Designing an antibody Fv against a Blastocystis glutaredoxin domain-containing protein

The target is a glutaredoxin domain-containing protein from Blastocystis: MDYCILLTSNLDSRYLNNVNMLKTYFENRGIPYDEIDGAESKNRKLRDILMKVAVDNGGKAEYPSLFIMRSNRNIQFVGNWHRIQMILDNDCISPEDLKKMPEVYTFGRYFRDIL

The starting Fv, with VH and VL each numbered sequentially: VH: QVQLQESGPGLVKPSETLSLTCTVSGGSISGGGYINGWIRQPPGKGLEWIGSIRGKTGTSYNPSLKSRVTISVDTSKNQFSLKMNSMTAADTAVYYCAREDRLIYLLIGTDDDDQPMYWGQGTLVTVSS VL: QSALTQPPSVSGAPGQRVAISCTGSSANIGGGYNVHWYQQLPRTAPKLLIYGNSYRLSGVPDRFSGSQSGTSASLVITGLQPEDEADYFCQSDDANTNQLVFGTGTKVTVL

Here is the predicted structure of the unmutated complex.
Amino acid sequence: MDYCILLTSNLDSRYLNNVNMLKTYFENRGIPYDEIDGAESKNRKLRDILMKVAVDNGGKAEYPSLFIMRSNRNIQFVGNWHRIQMILDNDCISPEDLKKMPEVYTFGRYFRDIL
Amino acid sequence: QVQLQESGPGLVKPSETLSLTCTVSGGSISGGGYINGWIRQPPGKGLEWIGSIRGKTGTSYNPSLKSRVTISVDTSKNQFSLKMNSMTAADTAVYYCAREDRLIYLLIGTDDDDQPMYWGQGTLVTVSS
Amino acid sequence: QSALTQPPSVSGAPGQRVAISCTGSSANIGGGYNVHWYQQLPRTAPKLLIYGNSYRLSGVPDRFSGSQSGTSASLVITGLQPEDEADYFCQSDDANTNQLVFGTGTKVTVL
Repeated sequence: MDYCILLTSNLDSRYLNNVNMLKTYFENRGIPYDEIDGAESKNRKLRDILMKVAVDNGGKAEYPSLFIMRSNRNIQFVGNWHRIQMILDNDCISPEDLKKMPEVYTFGRYFRDIL
Repeated sequence: QVQLQESGPGLVKPSETLSLTCTVSGGSISGGGYINGWIRQPPGKGLEWIGSIRGKTGTSYNPSLKSRVTISVDTSKNQFSLKMNSMTAADTAVYYCAREDRLIYLLIGTDDDDQPMYWGQGTLVTVSS
Repeated sequence: QSALTQPPSVSGAPGQRVAISCTGSSANIGGGYNVHWYQQLPRTAPKLLIYGNSYRLSGVPDRFSGSQSGTSASLVITGLQPEDEADYFCQSDDANTNQLVFGTGTKVTVL
């Protein structure tokens, strides 16, 4: 079962409203997620692993960062905030128009097994 | 450390409904990475997965049992439950609750106190008239 | 999906090596799903020994080792001890249903 990992920091408020909007979006769509606070000492090892996954896959070690834990336990980096925003914007495209745009990233295409 | 404890009757009459509850301590039952489930073992036989639940509504059931099994969550009590209808002698088994934490796979090799699966002690359920 | 296949029993004298196979398919072990190994003494809950194919839990003797290749996994016990006499189960996930899948179980007898 695929689910999202949302890496945030309670010490980084730049995207606080945007992160709250994203969490509401996931909840309304029934997309399961865990929020990991990277500023908490108990999460240090997990944060460092996730930040390395982000950097190794074309991202930056920044908050927020979004990942998918896939059913086969592989982890996929989705993006830092600017890419997350692009994917959210693409979710406004109609299903009819999306059929003509197979390369466009949407959360529906990331989570076809959930939705 | 997370601990799981089964509770419920040890004796059920044929055709009646089994109701078991698992209480989780040392950790929250909620969260997308946690999968809470039920496994049984007939005496002298192997382990059989009954079903699991992610969150409150993400249920998955063994197809051979699906028609008579319901798993649910009570987050206010930090519990999850099993109901199994139409019990027969073949359902006599030790019933275990279990919890999987899939985030542990990211931590492999970094914390020897963590494990991906925790089990309750088990409760014997006998189906007898 | 069917259970993971294990031999019903294996045996060895103290100090010997035994190996327990766990044979699955592309829908589970072969799909990249990790294998866990449990030891079960009579009338007790399964005790996790190895998770993530090869990682021993704290307190598990290093004579226990796990490996995975293709659609199969193996638990090896070297230097077999009388206390190792138990049932052993492998466990993975099914890619199609996200269901738990258990091995058929292997009784280890110490001669």

All structures here are modeled, and the effects on binding are estimates that no experiment has tested.

Is the VL Y33K variant predicted to enhance binding? No, it greatly reduces binding relative to the starting design, which is the first baseline. In CDR-L1, VL Tyr33 rests against the target's loop residues Ser71 and Asn72, whereas the lysine variant has no reliable pose. A flexible, charged chain probably cannot replace the ring's broad surface.

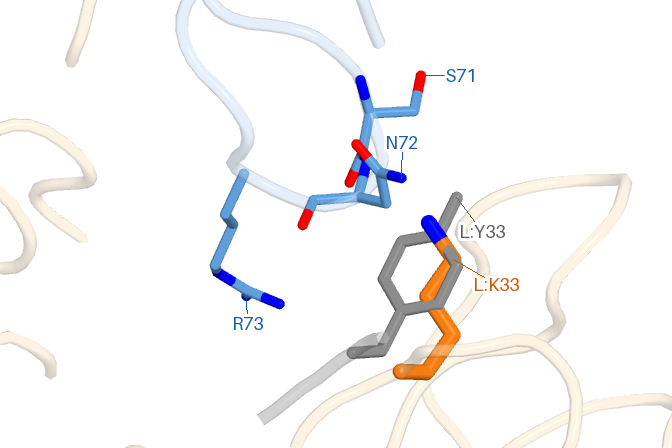
VL Y33K is laid onto the earlier design's pose near target Ser71, Asn72 and Arg73, with the old side chain gray, the new one orange and target residues blue. These views use one predicted model apiece and draw its polar contacts as dashes; the discussion ignores those that don't recur across predictions.

Does VH Y105R strengthen predicted binding? No, binding gets weaker. VH Tyr105, in CDR-H3, lies against target Arg73 and hydrogen-bonds to it. With arginine here, the model cannot place the binder with confidence. The mutation may bring two positive charges together where an aromatic ring suited the target's guanidinium group.

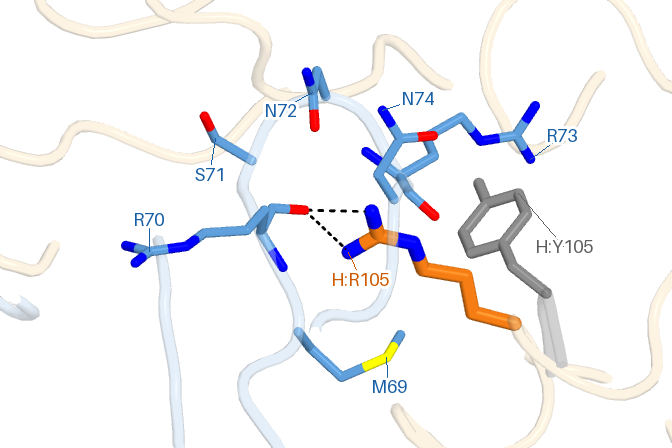
VH Y105R is shown with the target stretch from Met69 to Asn74.

Is modeled binding enhanced by VH L107I? No, it is sharply diminished. VH Leu107, in CDR-H3, sits against Lys45 and Leu46 on a target helix, and the isoleucine variant yields no dependable pose. Both side chains are hydrophobic and equal in size, so the likely difficulty is shape: isoleucine branches closer to the backbone.

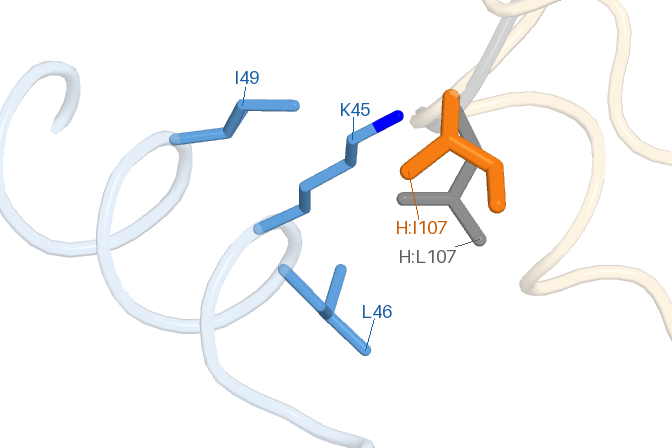
VH L107I is shown with target Lys45, Leu46 and Ile49.

Should VH G31R be considered a gain-of-binding variant? Yes, it is predicted to gain binding. In CDR-H1, VH Gly31 only grazes Asp34 on a target strand, while arginine packs against it. VH Arg54 also gains a hydrogen bond to the backbone of target Met1. A long, positive side chain plausibly suits the acidic aspartate, and G31R joins the baseline.

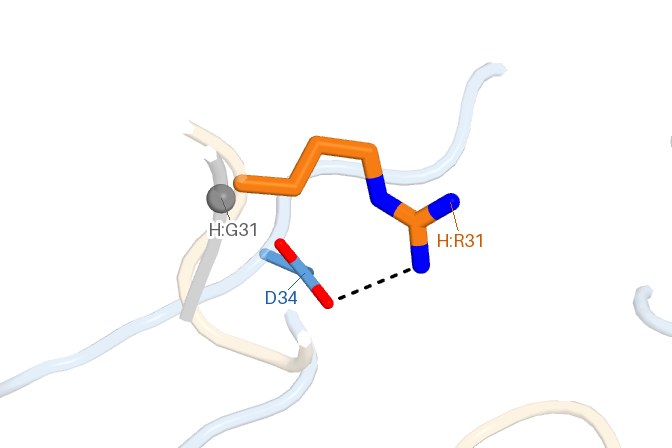
VH G31R is shown with target Asp34.

Might the VH L106T variant be expected to bind more poorly? Yes, much poorer binding is expected. VH Leu106, in CDR-H3, nestles among target Leu46, Met69 and Ile75, a hydrophobic patch where helix and strands meet. Threonine leaves the pose uncertain, probably because it is too short and polar to cover that patch.

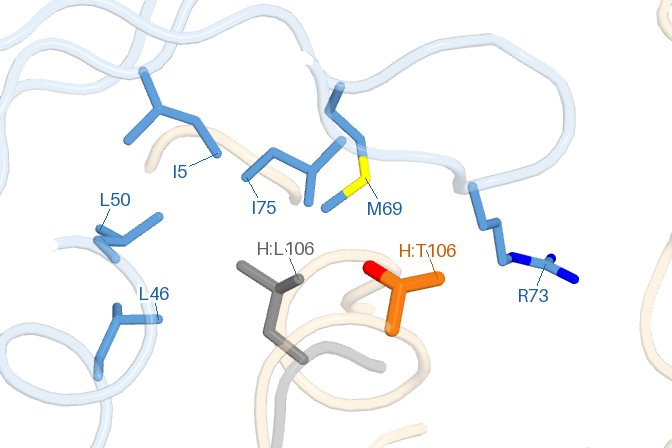
VH L106T is laid onto the earlier design's pose near target Ile5, Leu46, Leu50, Met69, Arg73 and Ile75.

Does the VH I35L variant enhance binding in the model? No, binding is essentially unaltered. VH Ile35, in CDR-H1, packs against target Met1, which leucine only brushes, and the hydrogen bond from VH Tyr105 to target Arg73 disappears. Neither contact seems decisive, and the baseline keeps isoleucine.

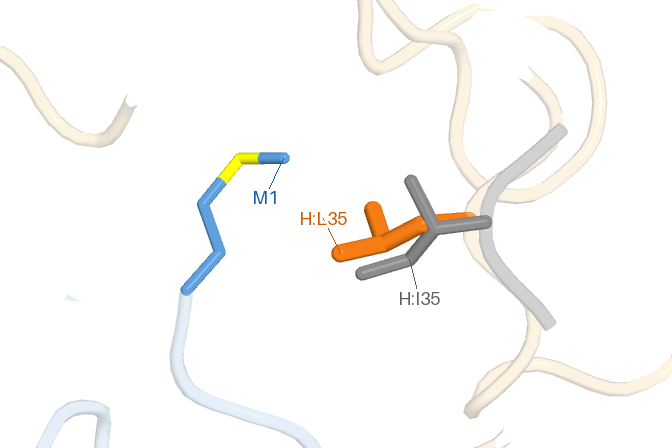
VH I35L is shown with target Met1.

Does VL N34Q strengthen predicted binding? Yes, it strengthens binding. At this CDR-L1 position, asparagine and the longer glutamine both make only glancing contact with target Arg73. The visible change is elsewhere, as VH Leu103 gains packing against target Ile36 and Leu46. The benefit may therefore be indirect, through better seating of CDR-H3. N34Q is carried forward alongside G31R.

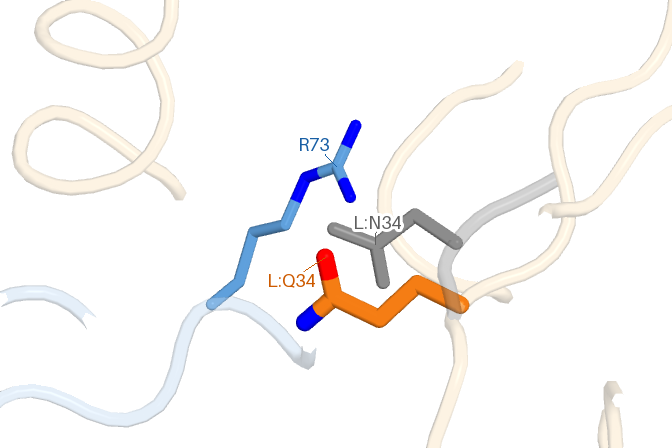
VL N34Q is shown with target Arg73.

Is computed binding enhanced by VL D93Y? No, it is greatly diminished. VL Asp93, in CDR-L3, forms a salt bridge with target Arg73. Tyrosine gives this up and makes only faint contact with target Met1. Losing the negative charge probably explains the drop, although the added bulk may contribute.

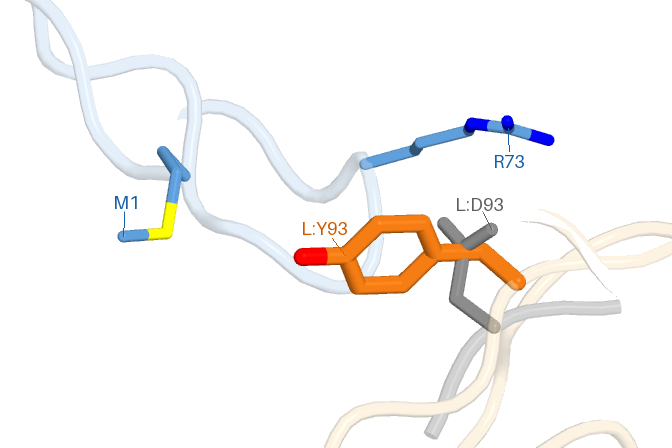
VL D93Y is shown with target Met1 and Arg73.

Should VL Y33S be considered a gain-of-binding variant? No, it is predicted to lose binding. Serine keeps a hydroxyl, but trades the tyrosine's packing on target Ser71 and Asn72 for no lasting contact. VH Arg102 also comes away from target Tyr3. Taken with the lysine result, this step suggests that the ring is what matters here.

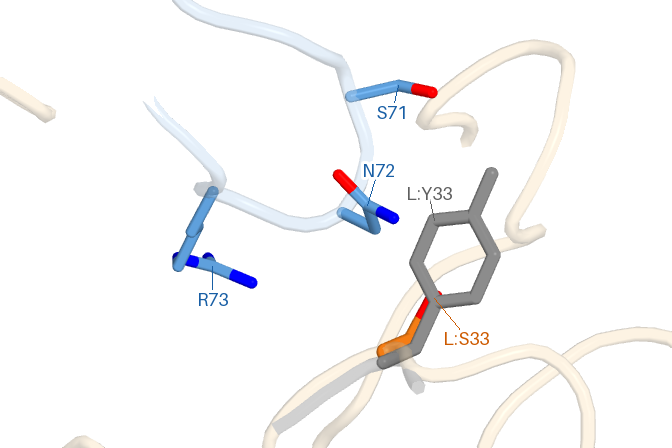
VL Y33S is shown with target Ser71, Asn72 and Arg73.

Might the VH Y105L variant be expected to bind more poorly? Yes, far poorer binding is expected. In the current baseline, VH Tyr105 packs against target Arg73 without the earlier hydrogen bond, and leucine gives no trustworthy pose. Since neither arginine nor leucine can stand in, the position seems to need a flat aromatic face, which hydrophobicity alone does not supply.

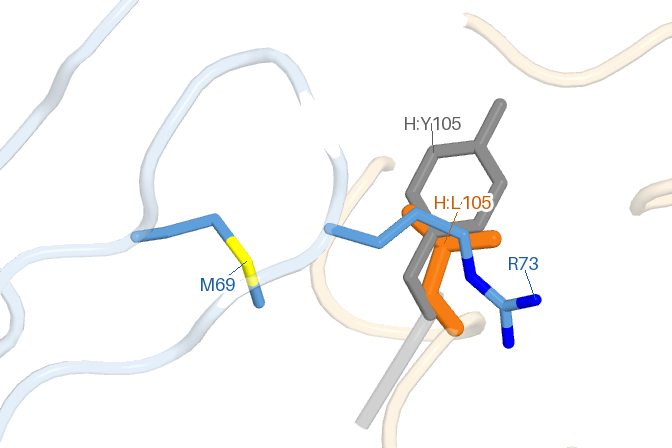
VH Y105L is shown with target Met69 and Arg73.

Is the VH G32A variant predicted to enhance binding? No, it reduces binding. VH Gly32, in CDR-H1, hydrogen-bonds through its backbone to target Asp34. Alanine keeps that bond and adds packing against target Tyr3, Pro32 and Tyr33. However, VH Arg102 loses its contact with target Tyr3, and VH Leu103 parts from target Ile36 and Leu46. The added methyl group may shift the binder enough to unseat CDR-H3.

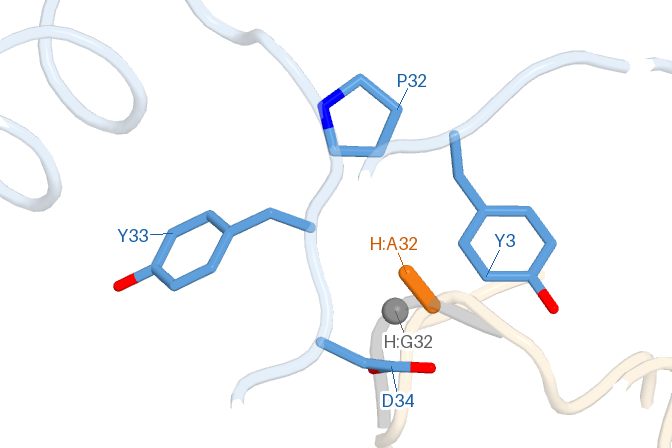
VH G32A is shown with target Tyr3, Pro32, Tyr33 and Asp34.

Does VL L100E strengthen modeled binding? Yes, it strengthens binding. Neither leucine nor glutamate at this CDR-L3 position stays in touch with the target, so direct contacts do not explain the gain. L100E enters the baseline with G31R and N34Q.

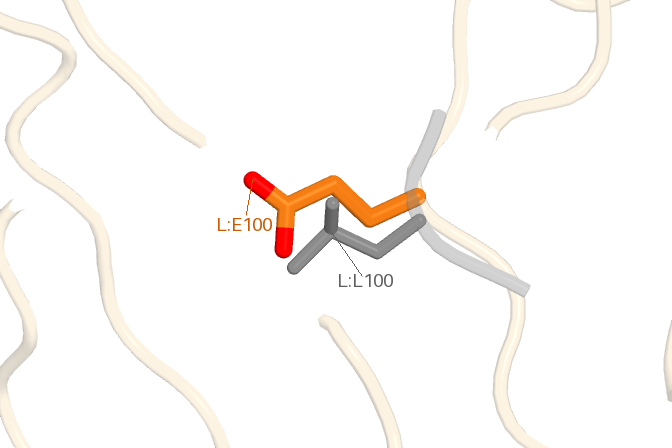
VL L100E is shown, with no target residue close enough to be drawn.

Is predicted binding enhanced by VH S60G? No, it stays about the same. This CDR-H2 position has no persistent contact with the target as either serine or glycine, which fits the neutral result. The baseline retains serine.

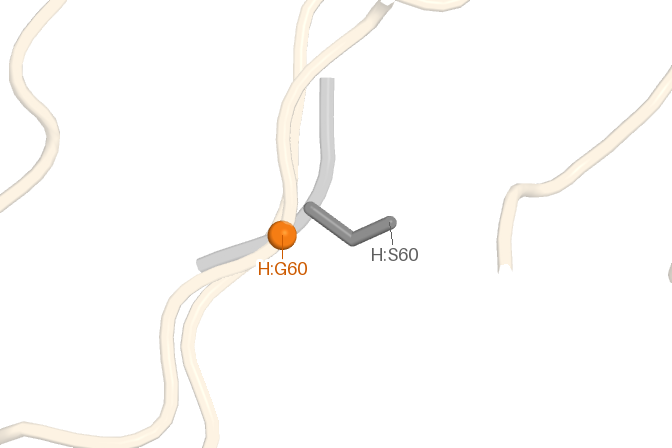
VH S60G is shown, with no target residue near enough to appear.

Should VH G32A be considered a gain-of-binding variant now that VL Glu100 is present? No, it is predicted to lose binding heavily. In this baseline, the VH Gly32 backbone hydrogen-bonds both to target Asp34 and to the backbone of target Tyr33. Alanine keeps the Asp34 bond and again packs against target Tyr3, Pro32 and Tyr33, but loses the bond to Tyr33. The salt bridge between VH Arg31 and target Asp34 also breaks. VH Arg102 leaves target Tyr3 and switches its hydrogen bond from the backbone of target Met1 to that of Ser71. In both backgrounds, the new local packing appears to cost more valuable contacts elsewhere.

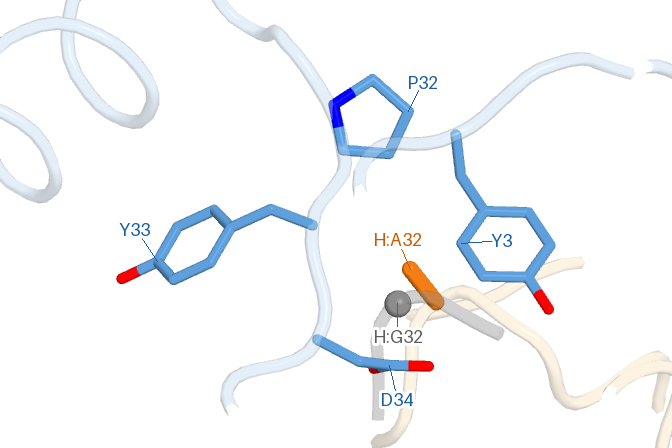
VH G32A is shown among target Tyr3, Pro32, Tyr33 and Asp34.

The best design combines VH G31R, VL N34Q and VL L100E. It is predicted to bind far better than the starting design, with moderate confidence in the modeled interface.

Its sequence is: VH: QVQLQESGPGLVKPSETLSLTCTVSGGSISRGGYINGWIRQPPGKGLEWIGSIRGKTGTSYNPSLKSRVTISVDTSKNQFSLKMNSMTAADTAVYYCAREDRLIYLLIGTDDDDQPMYWGQGTLVTVSS VL: QSALTQPPSVSGAPGQRVAISCTGSSANIGGGYQVHWYQQLPRTAPKLLIYGNSYRLSGVPDRFSGSQSGTSASLVITGLQPEDEADYFCQSDDANTNQEVFGTGTKVTVL

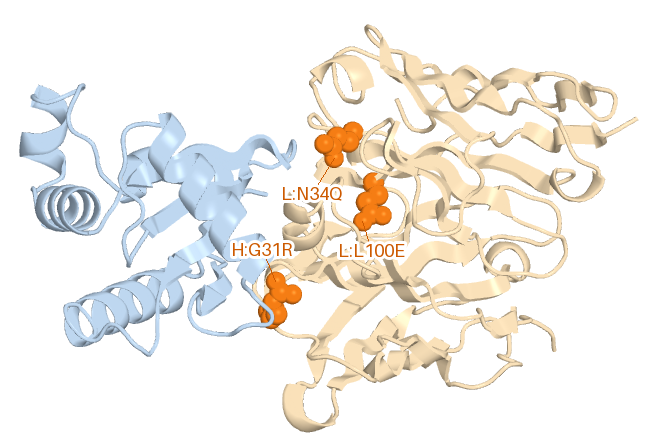
The whole final complex is shown with the target pale blue, the binder pale orange and the side chains that differ from the start as orange spheres.

What does this target want from a binder? The predictions favor leucines at VH 106 and 107 for the hydrophobic patch and helix around target Leu46, with VH Leu103 reaching target Ile5, Ile36 and Leu46. They favor surrounding target Arg73 with acidic and aromatic partners: salt bridges from VL Asp93 and VH Glu100, and the ring of VH Tyr105. Beside these, VL Tyr33 covers target Ser71 and Asn72. At target Asp34, they favor a positive side chain at VH 31 and backbone hydrogen bonds from VH Gly32 and Gly33. VL Gln34 and VL Glu100 are also preferred, though their benefit may be indirect.

The predictions argue against replacing VH Tyr105 or VL Tyr33 with nonaromatic residues, removing the charge at VL 93, putting a short polar residue at VH 106 or moving the branch point at VH 107. They also disfavor even a methyl group at VH 32, where added contacts come with weaker modeled binding.